Design review of a minibinder against a bacterial thioredoxin-dependent peroxiredoxin

Target peroxiredoxin: MLKAGQAAPMFVLPDADMELIDIARFQGRNNVILFFYPRDDAPCCTLQATDFSDHEDQFARHDCTIIGISRDDCIRHAEFRDKHGISVALLSDSEGAACKRYGVWQAKEVNGVKKYGIVRSTFVIDKQGVLRLALYGVTAKGHALEMLRRVKELNS

Starting binder, 63 residues: MSLLEELLEKLREKGFKPNSLKYIIFIQEFVEEHFKTREERKEFRREYIEYYREHRRRHRRRH

In silico complex, binder last:
């Protein structure tokens, strides 16, 4: 699991428009709020993504860009975005490399069978590419406002 | 034939796994070859995405 103070793992992933996004591009420009969620169109994931989208302007006032990541492909991300009016960037980690590097791809047991999935997690990466927050196992409801509060505290 | 049909034929010939890095890079190179502005390239990528959404079939399992 990652900790605040370490360098954030950098990666290149495609967005819902099949455009390659290198998150290192934000160094010197933006803080990055990076949220990993289990899958497109699930109720809690929809709530989280729409809440972040609804507050995007407030985050932008603190130089924060918001990026959601799941293992769904770009086409499913485009469907998810259009269906719910999501404005934050959605990146496709279909091969799971970013999920593994961030420690969000974890095993749990169901009826004695090990199953892997994304643990809902949120990270704040500052303009120098350093992790300022690493939050594993977050609750979707109210999360966007909680992150806005934390970002304001970090910038104080 | 249209540029979209040309792209689809080339992707089929290459056999890249959909949504893989090679697949996405190939599409990026294709649009850079055929369009000069960022807006034209984005519009074409959205045309491809809309085509795929309309013609998407059940996921094919591979082992």
């Amino acid at each position: 699991m990652l900790k605040a103070g370490q360098a954030a793992p950098m990666f290149v992933l495609p967005d819902a428009d099949m455009e390659l996004i290198d998150i290192a591009r934000f160094q010197g420009r933006n803080n990055v709020i990076l949220f990993f969620y289990p899958r497109d169109d699930a109720p809690c994931c929809t709530l989280q993504a729409t809440d972040f989208s609804d507050h995007e302007d407030q985050f932008a006032r603190h130089d924060c860009t918001i990026i959601g990541i799941s293992r769904d492909d770009c086409i499913r991300h485009a469907e998810f975005r259009d269906k719910h009016g999501i404005s934050v960037a959605l990146l496709s980690d279909s091969e799971g490399a970013a999920c593994k590097r961030y420690g969000v791809w974890q095993a749990k047991e169901v009826n004695g069978v090990k199953k892997y999935g994304i643990v809902r997690s949120t990270f704040v990466i500052d303009k120098q590419g350093v992790l300022r927050l690493a939050l594993y196992g977050v609750t979707a409801k109210g999360h966007a406002l909680e992150m806005l509060r934390r970002v304001k505290e970090l910038n104080s | 034939m249209s540029l979209l049909e040309e792209l689809l034929e080339k992707l089929r010939e290459k056999g890249f796994k959909p949504n893989s890095l090679k697949y996405i890079i190939f599409i990026q190179e294709f649009v850079e070859e055929h369009f000069k502005t960022r807006e034209e390239r984005k519009e074409f990528r959205r045309e491809y995405i809309e085509y795929y959404r309309e013609h998407r079939r059940r996921h094919r399992r591979r082992h």

The site combines an exposed nonpolar stretch of the target, made of Pro14, Met18 and Leu20, with Ile75 on a nearby helix. Acidic residues border it, including Asp17, Glu19, Asp73, Glu79 and Asp82. The binder lays its second helix over the nonpolar stretch, while its third runs past target Met18 and Ile75 and offers arginines to the acids.

All structures here are computed, and every verdict on binding comes from a prediction about the interface, not a measurement. Each step mutates the reference, meaning the best design so far, which at first is the starting binder.

Step 1 combines Y23F, I24V and R56E. Binder Tyr23 grazes target Met18, Ile24 rests on Pro14, Met18 and Leu20, and Arg56 forms a salt bridge with Asp73. The variant is predicted to bind about as well as the reference and is not kept. Val24 holds Pro14 and Met18 but not Leu20, while Phe23 and Glu56 make no lasting contact. The salt bridge appears dispensable, unless another change offsets its loss.

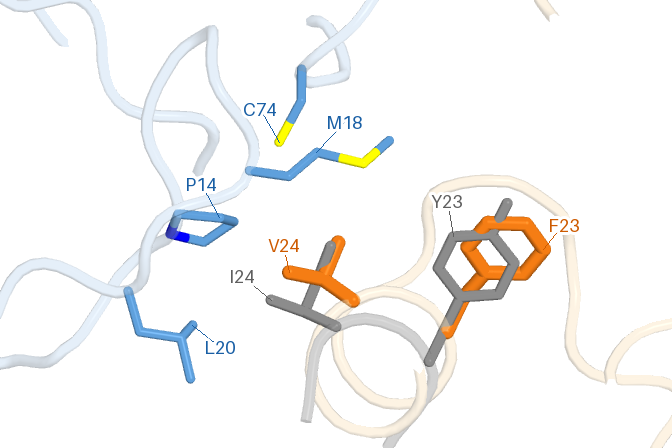
I24V and Y23F with target Pro14, Met18 and Leu20, with old side chains in gray, new ones in orange and target residues in blue. Only one of the repeated predictions is pictured each time, with dashes for its possible hydrogen bonds; a bond that most other predictions lack is treated as absent in the text.

Step 2 makes I27V, I49K and Y52N. Binder Ile27 lies against target Met18, Ile49 against Asp17, Met18 and Ile75, and Tyr52 against Ile75. The predicted result for binding is a large loss, and the reference stays. The variant cannot be placed reliably on the target. Shrinking or adding polarity to these side chains together probably strips the cover from Met18 and Ile75, though no one mutation can be blamed.

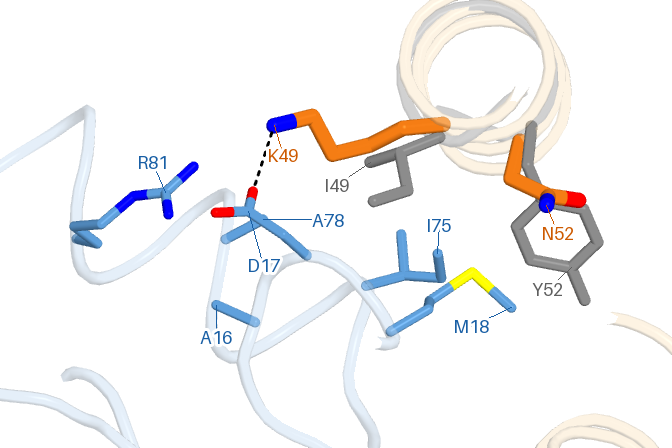
I49K and Y52N with target Asp17, Met18, Ile75 and Ala78.

Step 3 makes L21F, I24L and Q28H on the second helix. Binder Leu21 brushes target Leu20 and Glu95, Ile24 covers the nonpolar stretch, and Gln28 leans on Leu20. In terms of predicted binding this is a setback, and it is dropped. No dependable pose emerges. Two new rings and a differently branched side chain may fit this surface poorly, but their effects cannot be separated.

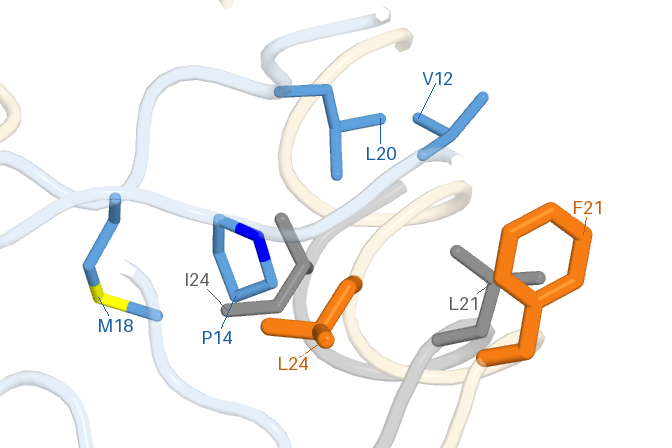
I24L and L21F with target Val12, Pro14, Met18 and Leu20.

Step 4 makes N19I, L21M and I24V. Binder Asn19 sits in a loop against target Asp73, Leu21 just reaches Leu20 and Glu95, and Ile24 covers the nonpolar stretch. Together the mutations raise predicted affinity, and the variant becomes the reference. Ile19 touches target Met18, Asp73, Cys74 and Ile75, Met21 settles on Leu20, and Val24 keeps the partners of Ile24. A nonpolar loop residue bridging Met18 and Ile75 is a plausible source of the gain, as is the longer reach of methionine, but neither is tested alone.

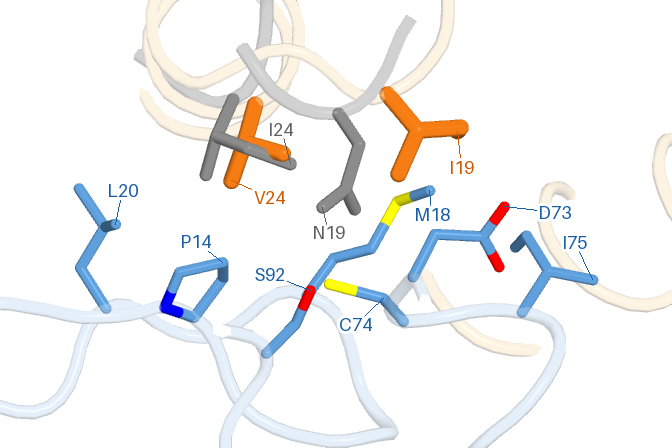
N19I and I24V with target Pro14, Met18, Leu20, Asp73, Cys74 and Ile75.

Step 5 makes Q28M, I49W and R60D. Binder Gln28 touches target Leu20, Ile49 sits among Asp17, Met18 and Ile75, and Arg60 lies near the like-charged Arg76. Predicted affinity is far lower than for the reference, which stands. The model finds no trustworthy pose. Tryptophan may be too bulky for the space at 49, although the other mutations could contribute.

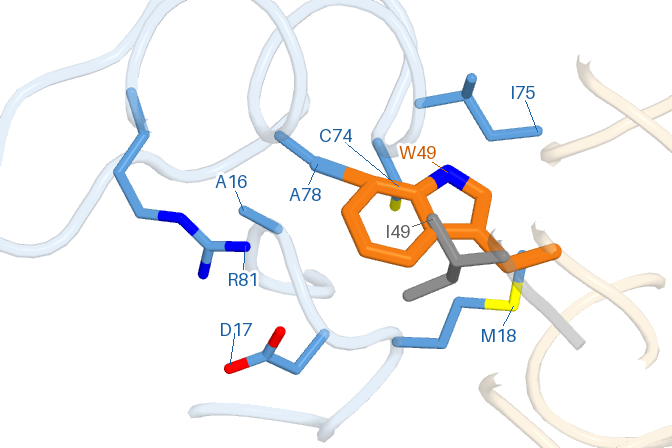
I49W with target Asp17, Met18, Ile75 and Ala78.

Step 6 makes I25V, I49E and E50V. Binder Ile25 grazes target Leu20, Ile49 touches Asp17, Met18 and Ile75, and Glu50 lies near the like-charged Asp82. With these mutations, engagement is expected to be impaired, and they are set aside. Glu49 keeps Ile75 but loses Met18 and brings a negative charge near Asp17 and Asp82, which probably outweighs any relief from removing Glu50. Val25 still grazes Leu20, Val50 makes no lasting contact, and binder Arg56 switches from Asp73 to Glu79.

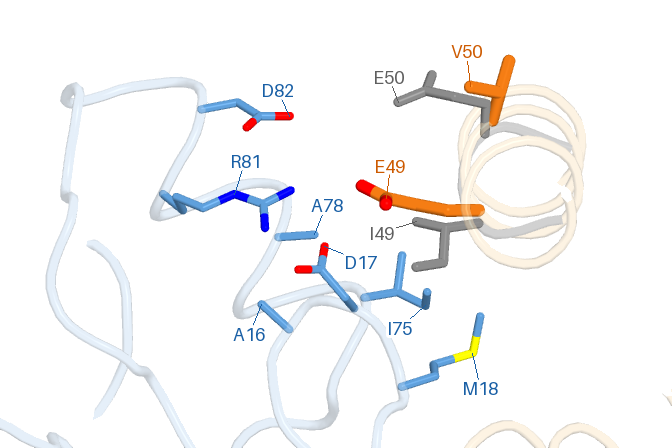
I49E and E50V with target Asp17, Met18, Ile75 and Asp82.

Step 7 is R62L, near the binder's C terminus, where Arg62 has no lasting contact with the target. The variant is predicted to be no different in binding, so the reference is unchanged. Leu62 also stays clear, suggesting that this position lies outside the interface.

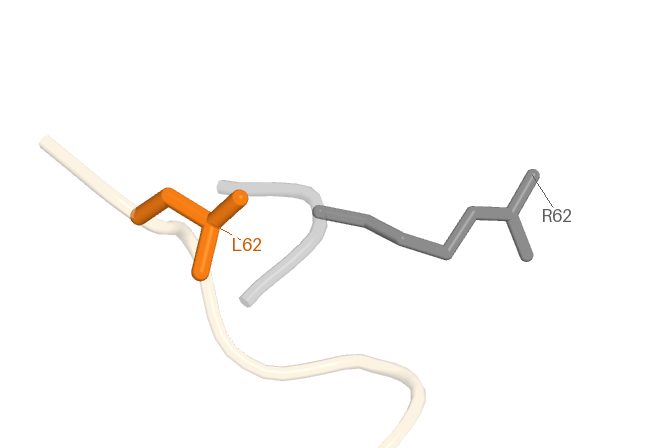
R62L, with the old binder laid onto the new pose and no target residue close enough to draw.

Step 8 is Q28N, at a second-helix position where binder Gln28 rests on target Leu20. The computed result for binding is a gain, and this becomes the reference. Asn28 keeps Leu20 and adds a hydrogen bond to the backbone of target Met18. Shortening the side chain by one carbon appears to put its amide where the backbone can accept it. Binder Met21 also gains target Pro14, and Arg56 pairs with Glu79.

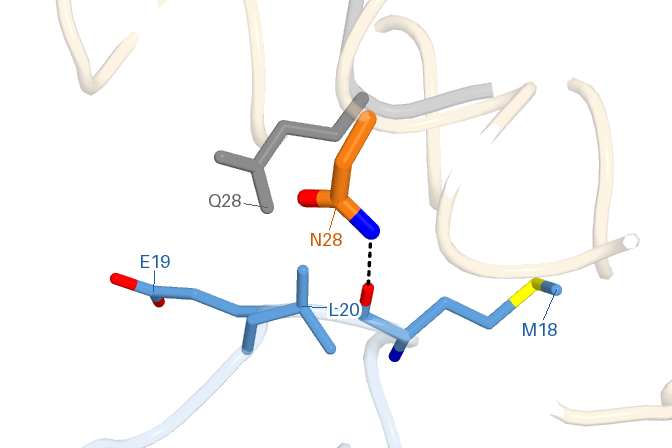
Q28N with target Met18, Glu19 and Leu20.

Step 9 is P18N, in the binder loop just before Ile19, where Pro18 makes no persistent target contact. In terms of predicted binding it is an improvement, and it is carried forward as the reference. Asn18 stays off the target too, and binder Asn28 loses its packing on Leu20, so the contacts do not explain the gain. Replacing a rigid proline may let the loop settle more comfortably.

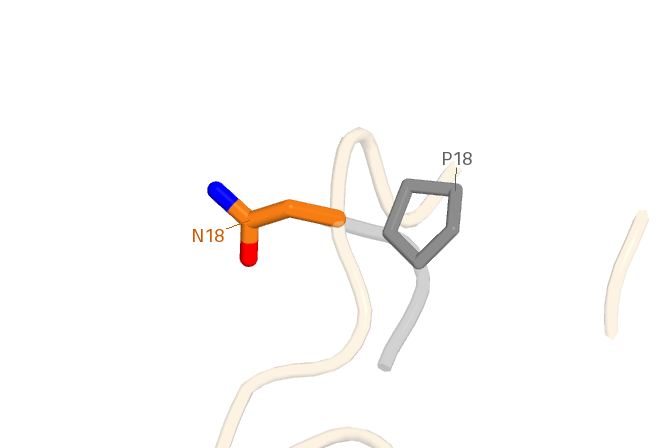
P18N, with no target residue close enough to draw.

Step 10 is R38K, on the third helix, where binder Arg38 forms a salt bridge with target Glu19. The mutation leaves predicted affinity about unchanged and is not adopted. Lys38 keeps the charge but has no steady partner. The bridge seems to add little, perhaps because binder Arg45 also pairs with Glu19.

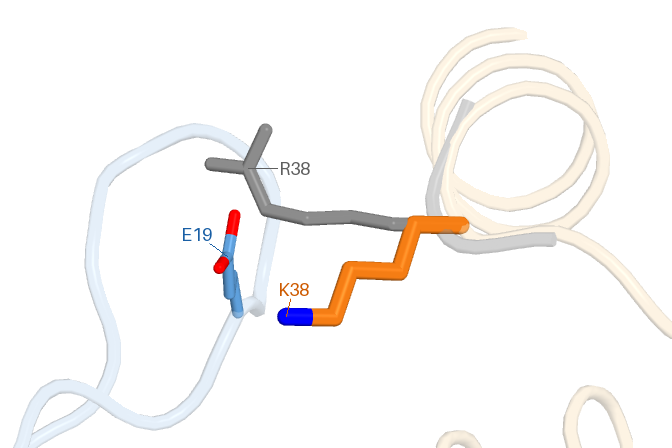
R38K with target Glu19.

Step 11 is I49F alone, replacing the binder residue that contacts target Asp17, Met18 and Ile75. Predicted affinity is lower, so Ile49 stays. Phe49 keeps those partners and adds Ala78, and binder Lys42 gains a salt bridge with Asp17. However, packing is lost between binder Val24 and target Leu20, Arg45 and Glu19, and Arg46 and Asp17. The ring probably props the binder out of its fit, so an extra local contact comes at a cost elsewhere.

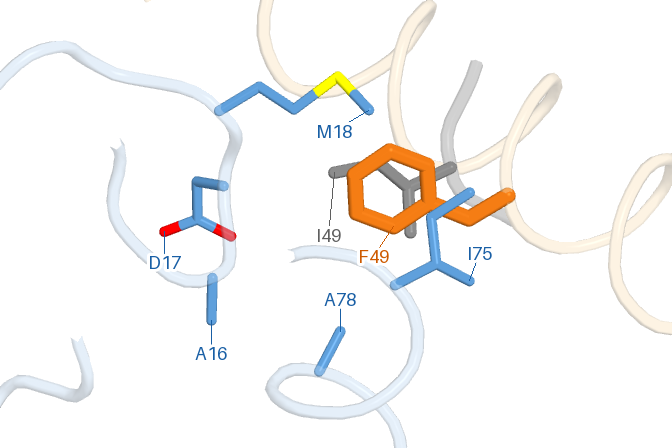
I49F with target Asp17, Met18, Ile75 and Ala78.

Step 12 makes R56Y, R61L and H63Q. In this reference binder Arg56 only skims target Ile75, while Arg61 and His63 have no stable contact. If the binder takes on these mutations, its engagement is expected to be preserved, and the reference stays. None of the new residues holds the target, consistent with a tail that extends past the site.

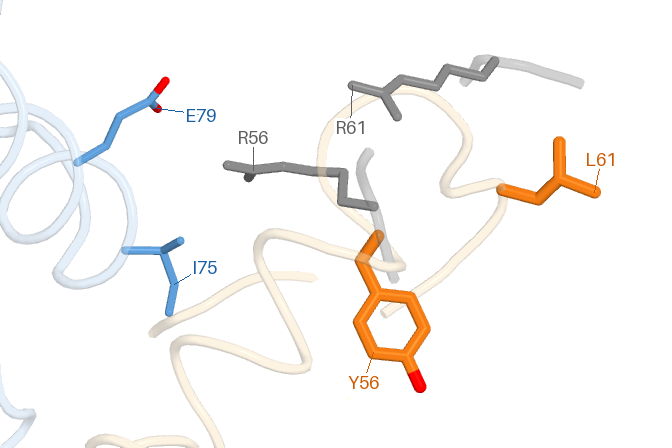
R56Y and R61L with target Ile75 and Glu79.

Step 13 is R56Y by itself, again replacing the binder arginine that skims target Ile75. The variant is predicted to bind much like the reference and is not kept. Tyr56 finds no regular partner. Together with step 1, this suggests that the shifting salt bridges of Arg56 matter little.

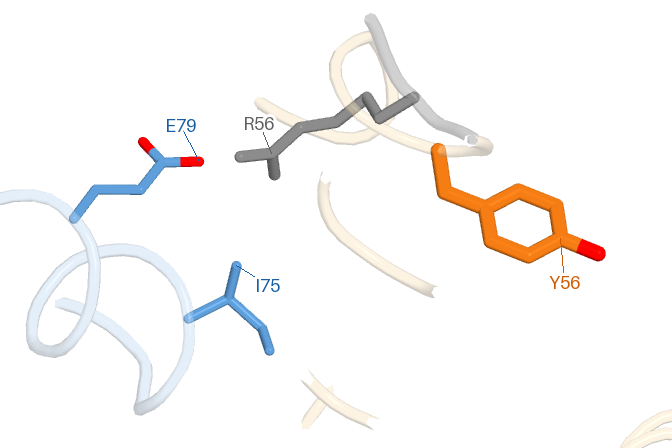
R56Y with target Ile75 and Glu79.

Step 14 is H63Q, at the binder's terminal residue, which has no lasting target contact. The computed result for binding is parity, and the reference remains. Gln63 is just as detached, so there is probably no interaction here to gain or lose.

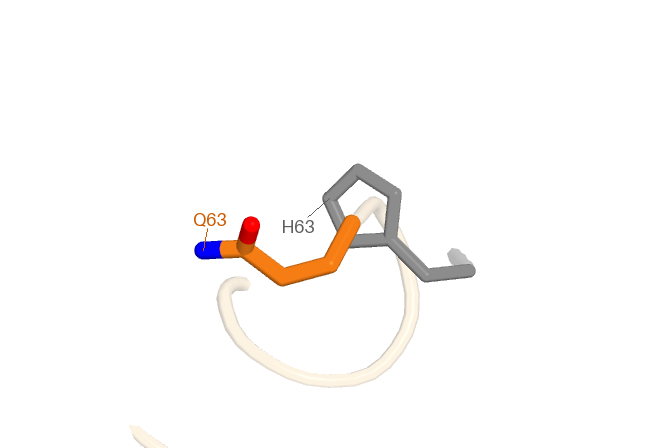
H63Q, with the old binder laid onto the new pose and no target residue close enough to draw.

Step 15 is R46Y. Binder Arg46 lies against target Asp17 and forms a salt bridge with it, while sitting near the like-charged Arg81. In terms of predicted binding the mutation is a step backward and is dropped. Tyr46 makes no steady contact, binder Val24 loses target Leu20, and binder Arg60 comes near target Arg76. The pairing with Asp17 appears to be worth more than any repulsion from Arg81 costs.

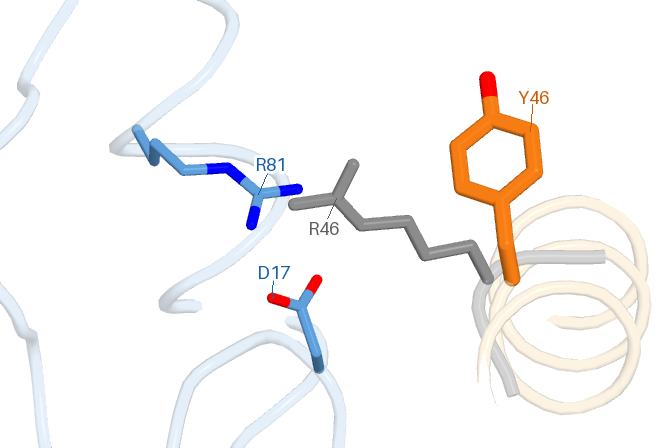
R46Y with target Asp17 and Arg81.

Step 16 makes I19L, Y23G and R56Y. Binder Ile19 now rests on target Asp73 and Ile75, Tyr23 grazes Met18, and Arg56 skims Ile75. These mutations sharply lower predicted affinity and are discarded. Leu19 keeps the same partners and binder Asn28 regains Leu20, but binder Val24 and Ile27 both lose Met18, and Met21 loses Leu13. Since R56Y is neutral alone, suspicion falls on the other two. Glycine, a poor helix former, may loosen the second helix, though leucine cannot be cleared.

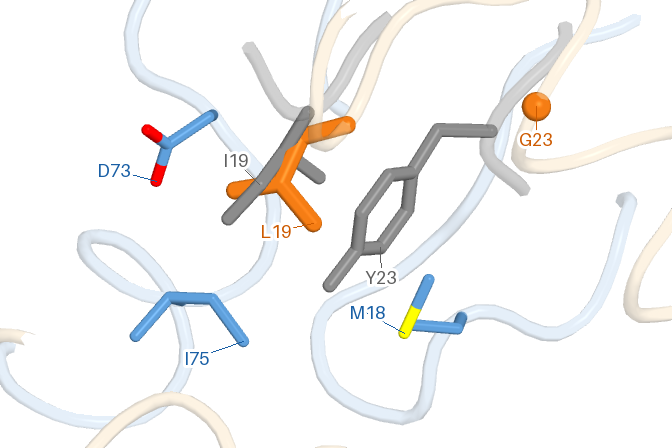
I19L and Y23G with target Met18, Asp73 and Ile75.

Step 17 makes I19V, R38F and R45S. Binder Ile19 touches target Asp73 and Ile75, and Arg38 pairs with Glu19. Binder Arg45 lies across Met18 and Glu19, forms a salt bridge with Glu19 and hydrogen-bonds to the Asp17 backbone. Predicted affinity is far lower, and the reference stands. Val19 no longer reaches Ile75, Phe38 merely rests on Glu19, and Ser45 just brushes Asp17. Losing the Arg38 bridge was tolerated in step 10, so the lost Arg45 network and the shorter residue 19 are the likelier causes.

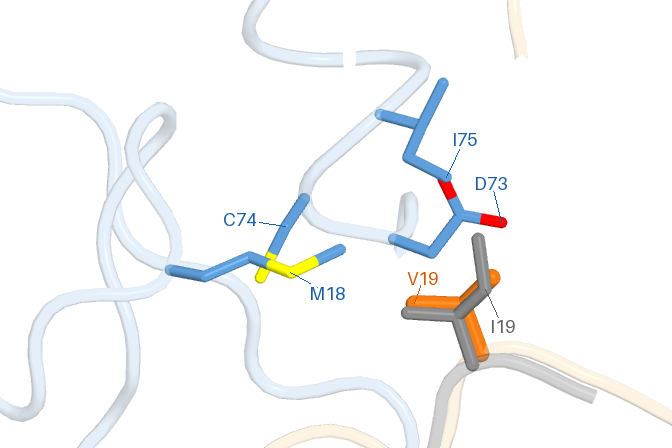
I19V with target Met18, Asp73, Cys74 and Ile75.

Step 18 makes V24R, R45T and I49N. Binder Val24 covers target Pro14, Met18 and Leu20, Arg45 engages Asp17 through Glu19, and Ile49 spans Asp17, Met18 and Ile75. With these mutations, engagement is expected to be severely impaired, and they are not kept. No convincing pose is found. Each replaced residue touches Met18, so charged or small polar substitutes probably dismantle the enclosure around it, in shares that remain unknown.

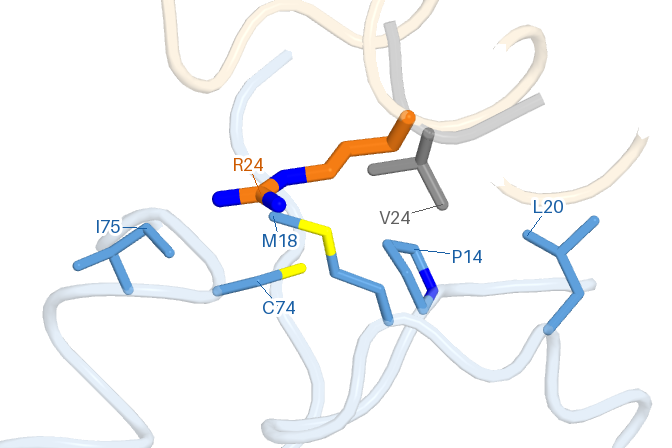
V24R, with the variant laid onto the earlier design's pose, beside target Pro14, Met18 and Leu20.

Step 19 is Y52W, where binder Tyr52 lies against target Ile75. The variant is predicted to be a weaker binder than the reference and is dropped. Trp52 still touches Ile75, but binder Ile49 no longer does, and binder Arg56 comes near the like-charged target Arg76. The larger ring seems to hold Ile75 at its neighbor's expense.

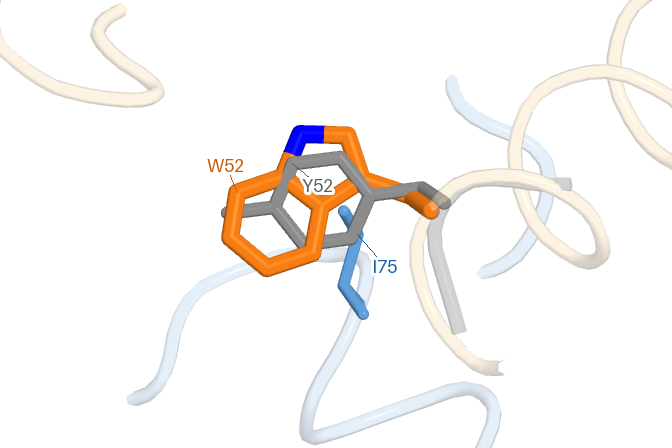
Y52W with target Ile75.

The best design overall is the reference set in step 9, carrying P18N, N19I, L21M, I24V and Q28N. It is predicted to bind far better than the starting binder, and its interface is modelled with confidence.

Final binder: MSLLEELLEKLREKGFKNISMKYVIFINEFVEEHFKTREERKEFRREYIEYYREHRRRHRRRH

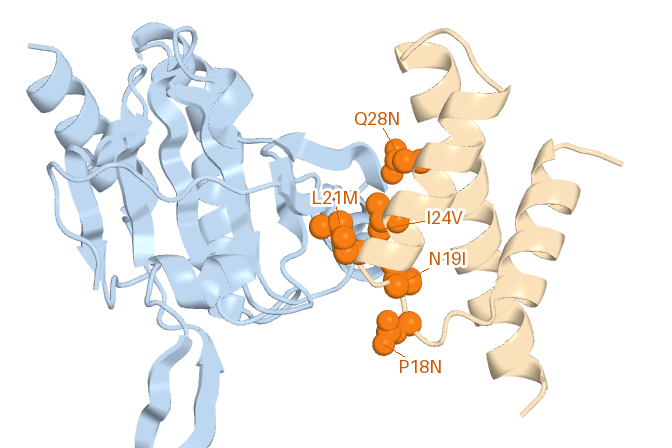
The whole final complex, with the target in pale blue, the binder in pale orange and the side chains that differ from the start as orange spheres.

The predictions favor a snug nonpolar enclosure around target Met18 and Ile75. Binder Val24, Ile27, Tyr48 and Ile49 surround Met18, while Ile19, Ile49 and Tyr52 cover Ile75, and Met21 extends over target Leu13, Pro14 and Leu20. Position 49 prefers isoleucine: phenylalanine is worse on its own, and every variant with a charged, polar or still larger residue there also loses. Position 52 prefers tyrosine to tryptophan. Isoleucine at 19, methionine at 21 and valine at 24 are favored as a group.

Around that core, the predictions favor polar groups with specific partners. These are a short amide at binder position 28 for the Met18 backbone, arginine at 46 for target Asp17 and, on less direct evidence, arginine at 45 for Glu19 and the Asp17 backbone. Binder Arg53 pairs with target Asp82 but is never varied. Asparagine is preferred to proline at binder position 18, while lysine at 38 and the changes tried at 56 and 61 through 63 make little apparent difference. The things to avoid are extra bulk beside Ile75, charged or small polar residues in the nonpolar core, removal of the arginines facing Asp17 and, tentatively, glycine in the second helix.